The target was the tr-type G domain of elongation factor Tu from Aliarcobacter butzleri: KPHVNIGTIGHVDHGKTTLTAAISAVLAVKYGGEMKDYDQIDNAPEERERGITIATSHIEYETAKRHYAHVDCPGHADYVKNMITGAAQMDGAILVIASTDGPMAQTREHILLSKQVGVPYIVVFMNKEDQLDPQDKEEMLELVEMEIRELLSTYDFPGDDTPIIAGSAFQALEEAKAGAVGPWGEKIVALMDAVDEYIPTPE

The starting binder was a nanobody of 117 residues: QLQLVESGGGLVQAGGSMRLSCAASGSITDQIMGWHRQAPGKQRELVAAIFLSLTAYDDSVKGRFTISRDNTKNTVYLQMNSLKVEDTAVYYCARLFHVRGRIYYYWGQGTQVTVSS

Predicted starting complex, target first:
Amino acid sequence: KPHVNIGTIGHVDHGKTTLTAAISAVLAVKYGGEMKDYDQIDNAPEERERGITIATSHIEYETAKRHYAHVDCPGHADYVKNMITGAAQMDGAILVIASTDGPMAQTREHILLSKQVGVPYIVVFMNKEDQLDPQDKEEMLELVEMEIRELLSTYDFPGDDTPIIAGSAFQALEEAKAGAVGPWGEKIVALMDAVDEYIPTPE
Amino acid sequence: QLQLVESGGGLVQAGGSMRLSCAASGSITDQIMGWHRQAPGKQRELVAAIFLSLTAYDDSVKGRFTISRDNTKNTVYLQMNSLKVEDTAVYYCARLFHVRGRIYYYWGQGTQVTVSS
Repeated sequence: KPHVNIGTIGHVDHGKTTLTAAISAVLAVKYGGEMKDYDQIDNAPEERERGITIATSHIEYETAKRHYAHVDCPGHADYVKNMITGAAQMDGAILVIASTDGPMAQTREHILLSKQVGVPYIVVFMNKEDQLDPQDKEEMLELVEMEIRELLSTYDFPGDDTPIIAGSAFQALEEAKAGAVGPWGEKIVALMDAVDEYIPTPE
Repeated sequence: QLQLVESGGGLVQAGGSMRLSCAASGSITDQIMGWHRQAPGKQRELVAAIFLSLTAYDDSVKGRFTISRDNTKNTVYLQMNSLKVEDTAVYYCARLFHVRGRIYYYWGQGTQVTVSS
């Protein structure tokens, strides 16, 4: 299978680490792999020889089409360090935005940083859909989606063509821990289908 | 051409504090700025970096050092607390560029920090 490097970007409270765990767990349930405990995610070796000292962590998982290395370091500052220092090259990124908040000031900064370091493709996951008021949910998701597309276009990402999937990483992870891909897990599958199609295999 | 001038280095006792400043000749608002250090006989290593409000730190300085910036003065700061003898180095301010996946640097002249026991 082709190999692709991806990572999560976004505001600290929007669920990046939970999403990474949810992706690994849901894909393991769906495709019969092993579910990695997030407590067992190992750090990458430090690269001291080039004057860069970085501790990174990552997990690996597969869709039916591709193998992924997902860089999601412990703590929020570590992924910023990896992006700035180039310690982990990303072929694309998953931008995580809580549906309850929409894009925040730090969301803009993460998109700008991605552009500065040359991350070529962004796919969006609108997280925490389960926390929206059912009466307003569809309208809120539409408004947040419009905000996200406008923001991406402002910083020269193709906002209108960007895949955006709504779901709940927490609920999908809980389903997977119980051995199932349920309604929330299917949103994670849809996200990874979009990642498979939108982020090209690197040369 | 961007120029970076570090100041604030000197001699300090272990456990002490020191603040470094880096004055830039142009705007740093949308720039990735960093502090690196080089001890004698060692390679230059990242200490801290900042982009807008996003920050990153080497593990050896987390909780002790804080990077910050003042865009109106085009200045980047490194607050160093609880200094240790192993923090002794020449500290360099840098502007980091990413071009086609490679990182390039504009370096300042450096400022010596010496931590005595």

The site centred on two helical stretches of the target, where V80, I84, L112, L113 and V117 formed a hydrophobic surface bordered by K81, E109 and Q116. The nanobody covered much of it with CDR2, while CDR1 and CDR3 both reached target I84. Residues are numbered sequentially along each chain, not by an antibody scheme. All structures and binding outcomes described here were computed, and none was measured. Each design was made from, and compared with, the best one so far, called the reference.

The first design combined L54M in CDR2 with L96I, G101T and R102E in CDR3, and predicted binding was essentially unchanged. M54 kept the leucine's contacts with target V80, E109 and L113 but not H110. Of the new CDR3 residues, only T101 so much as grazed the target, at Q89. Framework L46 gained contacts with target R50, while CDR2 lost some with E109 and L112. The starting nanobody remained the reference.

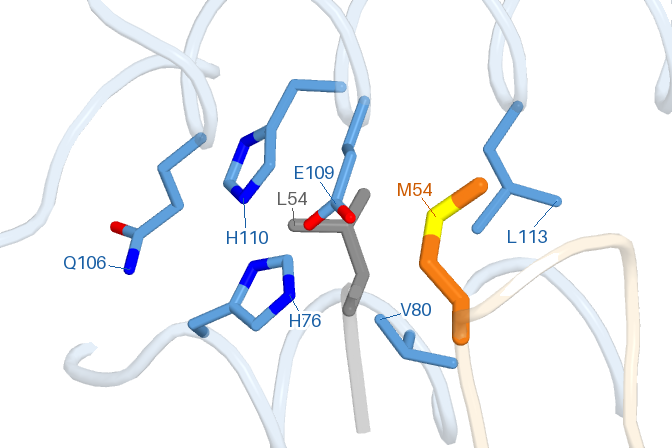
Binder L54M near target V80, E109, H110 and L113, with the old side chain in gray, the new one in orange and target residues in blue. Dashes in these pictures mark polar contacts in a single prediction; a bond that most other predictions lack is treated as absent in the text.

G101T alone also made no appreciable difference to the modelled interaction. Threonine rested against target Q89, which glycine had only brushed, and binder H98 gained contact with target Q116. This extra packing apparently counted for little, and the replacement was not kept.

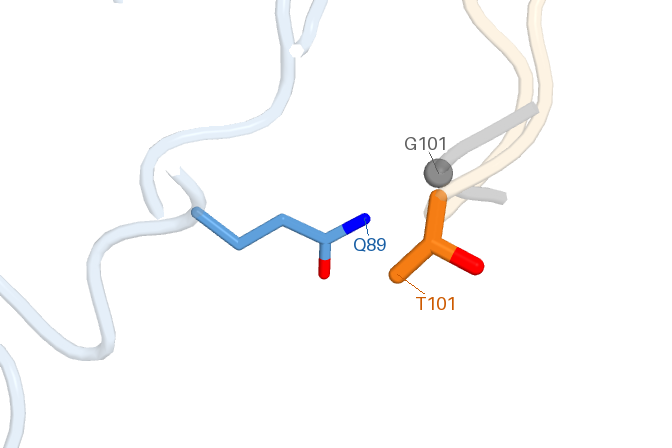
Binder G101T beside target Q89.

F51L, in CDR2, was predicted to strengthen binding. Phenylalanine had lain against target L112, L113 and Q116, whereas leucine met only L112 and L113. Around it, binder D30 and L52 gained packing on target L112, and binder I32 on Q116. The smaller side chain may have let its neighbours settle closer to the helix. This design became the reference.

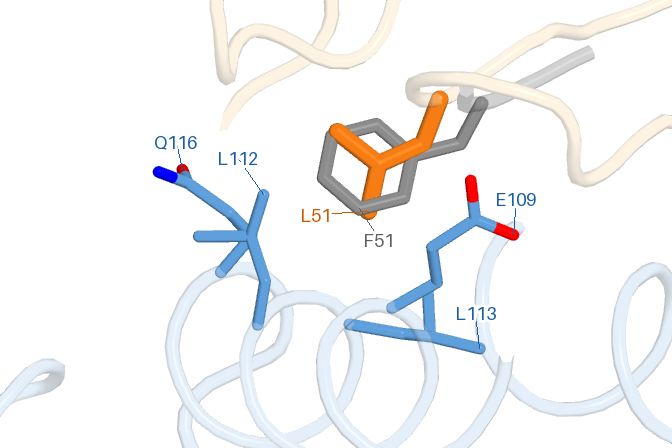
Binder F51L with target E109, L112, L113 and Q116.

With S53Y, also in CDR2, predicted binding was far weaker. Serine had hydrogen-bonded to target E109 through both its backbone and its side chain. The variant could not be placed reliably on the target, so the tyrosine's contacts were unknown, although a bulky ring plausibly fitted this close polar contact poorly. Serine was retained.

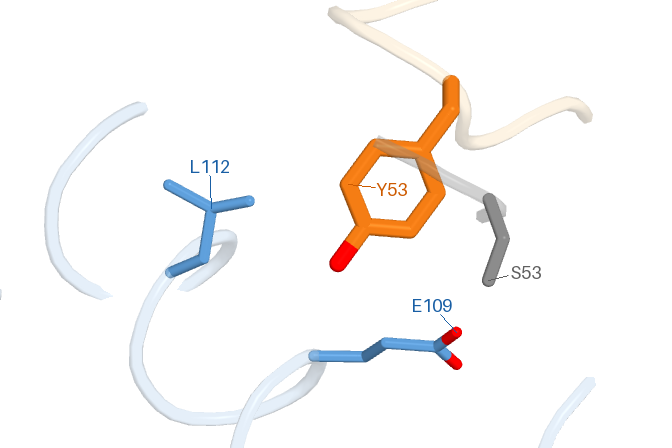
Binder S53Y near target E109 and L112.

The next design restored phenylalanine through L51F and added L54M, R102E and I103P, and the modelled interaction became slightly stronger. F51 regained target Q116, while M54 and P103 met the same residues as their predecessors, the proline lying against target T85. Where R102 had lacked a lasting partner, E102 formed a salt bridge with target R50 and a hydrogen bond with Q89. The nanobody also shifted, pairing the backbone of its G101 with that of target V117, while binder D30 and L52 lost packing. This comparison could not assign the gain to any one replacement, and all four passed into the new reference.

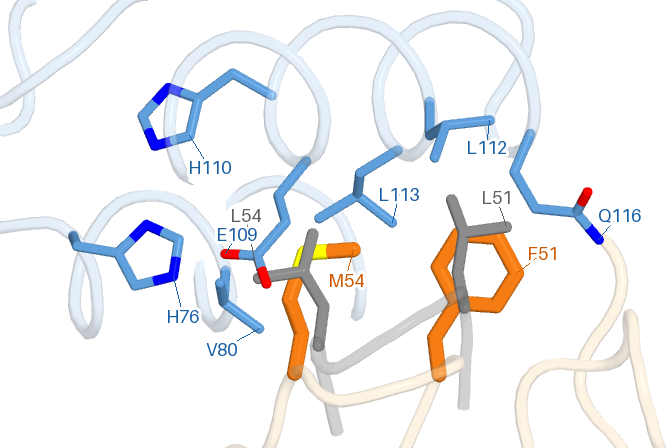
Binder L54M and L51F among target V80, E109, L112, L113 and Q116.

On this background, G101T was expected to help. Threonine preserved the backbone hydrogen bond to target V117, added hydrogen bonds to Q89 and the backbone of M90, and packed against M90 and V119. Its hydroxyl and methyl groups suit such a partly polar, partly hydrophobic loop. Since the same replacement had earlier been neutral, the shifted pose had probably brought these partners within reach. T101 was carried forward.

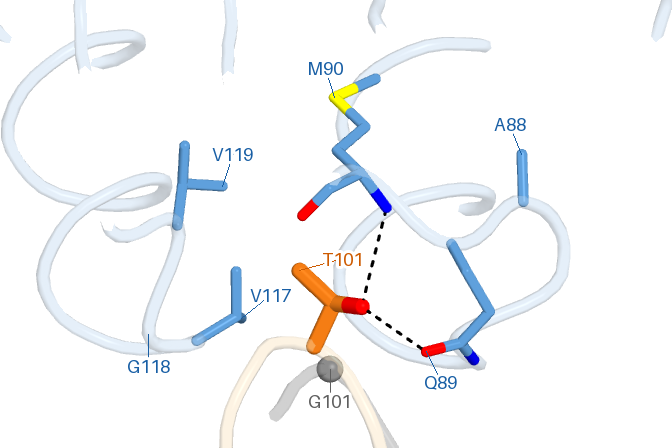
Binder G101T with target Q89, M90, V117 and V119.

E102H left predicted binding about where it was. In the model of the current reference, E102 only skimmed target Q89, so there may have been little to lose. Histidine formed a hydrogen bond with target R50, while binder K62 came close to the similarly charged target K81. The reference kept its glutamate.

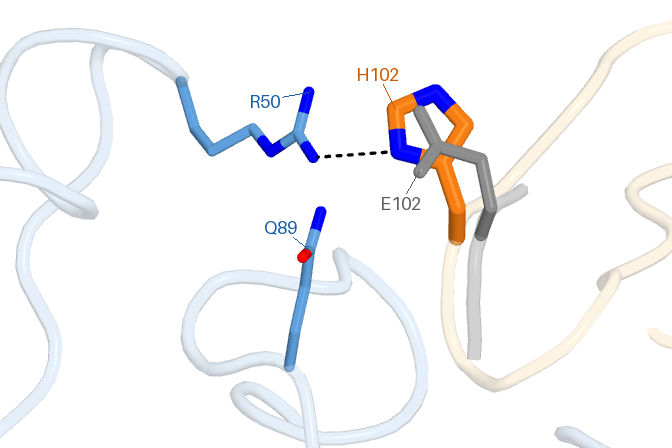
Binder E102H near target R50 and Q89.

Returning to leucine with M54L weakened the modelled interaction. Both side chains contacted target E109 and L113, but leucine exchanged V80 for H110. Despite new framework contacts, hydrogen bonds from binder D30 to target Q116 and from binder T101 to target M90 disappeared. The longer, unbranched methionine may have spanned the two helices more comfortably in this pose, and it stayed.

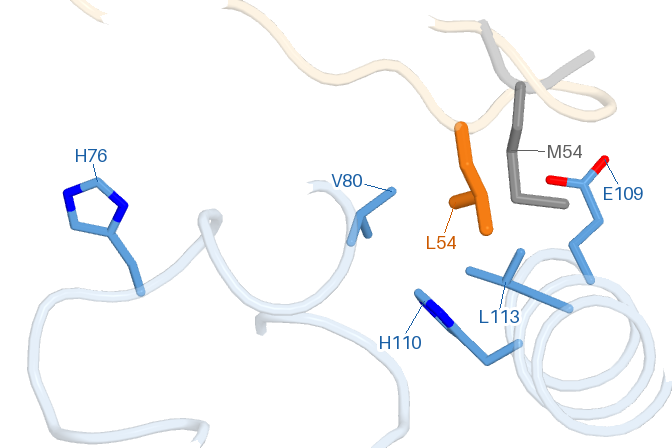
Binder M54L among target V80, E109, H110 and L113.

Predicted binding was stronger after L96I, near the base of CDR3. The contacts did not explain this: both isomers made only glancing contact with target I84, and the one other difference was that binder T101 no longer packed against target M90. An effect of the β-branched side chain on loop shape is possible but conjectural. This design became the reference.

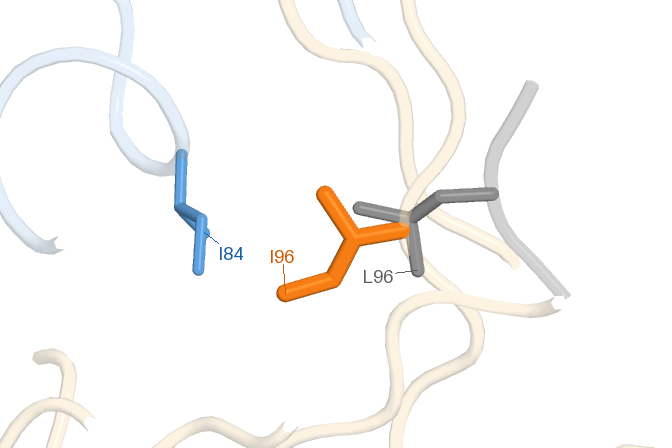
Binder L96I beside target I84.

A56L, in CDR2, was expected neither to help nor to hurt. Alanine had touched target V80 and K81, whereas leucine reached K81 and I84. Framework E45 gained a salt bridge with target R50, but binder A49 lost its contact with I84, and binder T101 and E102 lost hydrogen bonds to Q89. The gains and losses seemed to cancel, and alanine was kept.

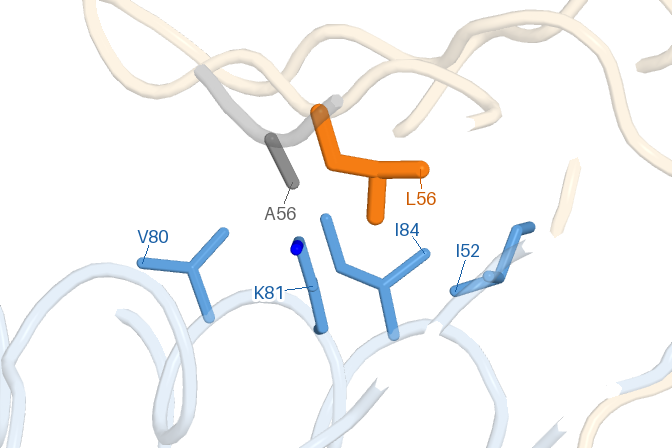
Binder A56L with target I52, V80, K81 and I84.

S53Y, introduced into the current reference, was predicted to weaken binding. Tyrosine hydrogen-bonded to target E109, as serine had, and also packed against it, but the neighbouring binder M54 lost its own contact with that residue. Together with the earlier result, this suggested that a hydroxyl was not sufficient and that the ring disturbed the seating of CDR2. The reference was unchanged.

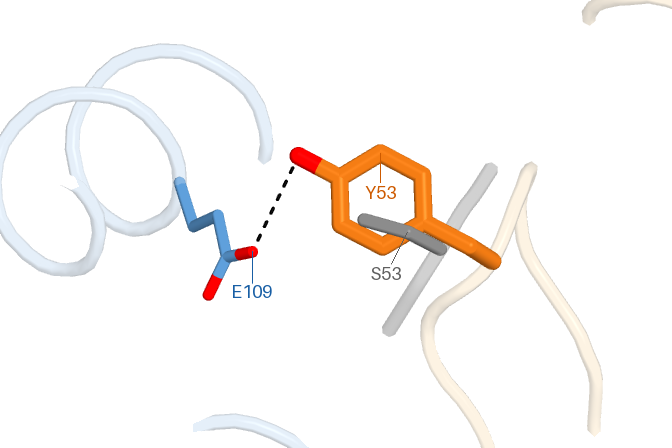
Binder S53Y beside target E109.

The reversal T101G made the modelled interaction weaker. Glycine maintained the backbone pairing with target V117 but gave up the hydrogen bonds to Q89 and the packing against V119. Binder H98 also lost its bond to the backbone of target M83, and binder P103 its contact with G86. Threonine thus appeared to support the surrounding loop as well as make contacts itself, and it was retained.

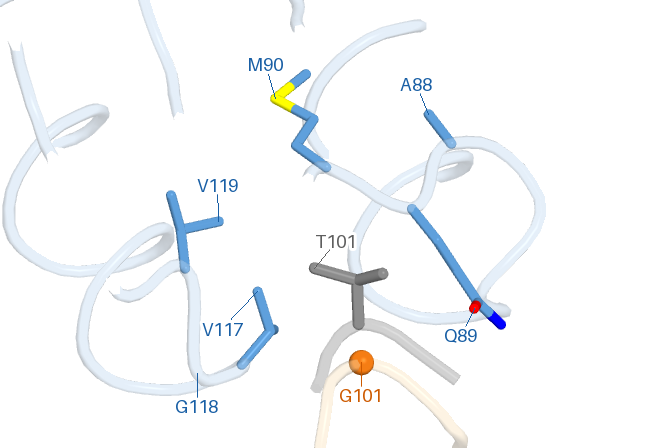
Binder T101G with target Q89, M90, V117 and V119.

P103S was expected to hurt binding severely. Proline had sat against target T85 and G86, and with serine no dependable arrangement of the complex emerged. Because proline restricts the backbone, its removal may have cost CDR3 its shape along with a small nonpolar contact. The replacement was not adopted.

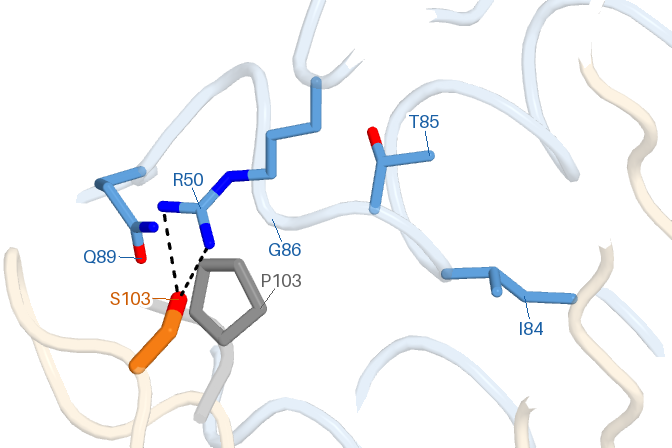
Binder P103S near target I84, T85, G86 and Q89.

When M54L, T55A, H98F and T101G were combined, predicted binding was much weaker. In a shifted pose, L54 added target Q106 and H110 to the methionine's partners, and A55 stayed as peripheral as threonine had been. F98 still packed against target I84 and V117 but, lacking ring nitrogens, could not reproduce the histidine's hydrogen bonds to the backbone of M83 and I84. G101 scarcely reached target Q89 and V117. M54L and T101G had each been unfavourable alone, so the separate effects of H98F and T55A remained unknown. None of the four was kept.

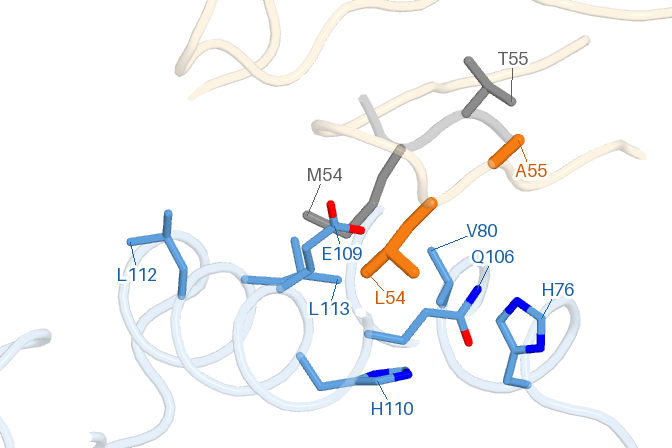
Binder M54L and T55A among target V80, Q106, E109, H110 and L113.

The best design overall was therefore the reference established by L96I: QLQLVESGGGLVQAGGSMRLSCAASGSITDQIMGWHRQAPGKQRELVAAIFLSMTAYDDSVKGRFTISRDNTKNTVYLQMNSLKVEDTAVYYCARIFHVRTEPYYYWGQGTQVTVSS

It carried L54M, L96I, G101T, R102E and I103P, its interface was modelled with confidence, and its predicted binding was far stronger than that of the starting nanobody. The first design had contained all of these except I103P and had shown no gain, which suggests that the proline allowed the other replacements to become useful.

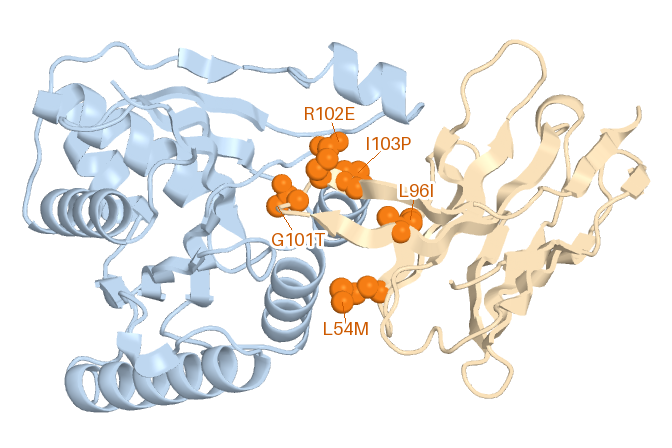
The final complex, with the target in pale blue, the binder in pale orange and the side chains that differ from the start as orange spheres.

Against this target, the predictions favour a binder that covers the helices with hydrophobic side chains and meets the adjoining loops with hydrogen bonds. In CDR2, this means a flexible methionine at 54 across target V80, E109 and L113, a small serine at 53 for E109, and a hydrophobic residue at 51 against L113, where leucine was preferred in the starting context and phenylalanine served in the final one. Binder I32, A49 and H98 cover target I84, with the histidine also bonding to the target backbone. In CDR3, the predictions favour proline at 103 against target T85 and G86 and, in its company, threonine at 101 for Q89 and V119 and isoleucine at 96. Positions 56 and 102 tolerated the alternatives tried. The replacements to avoid are tyrosine at 53, serine at 103 and, once the proline is present, a return to leucine at 54 or glycine at 101.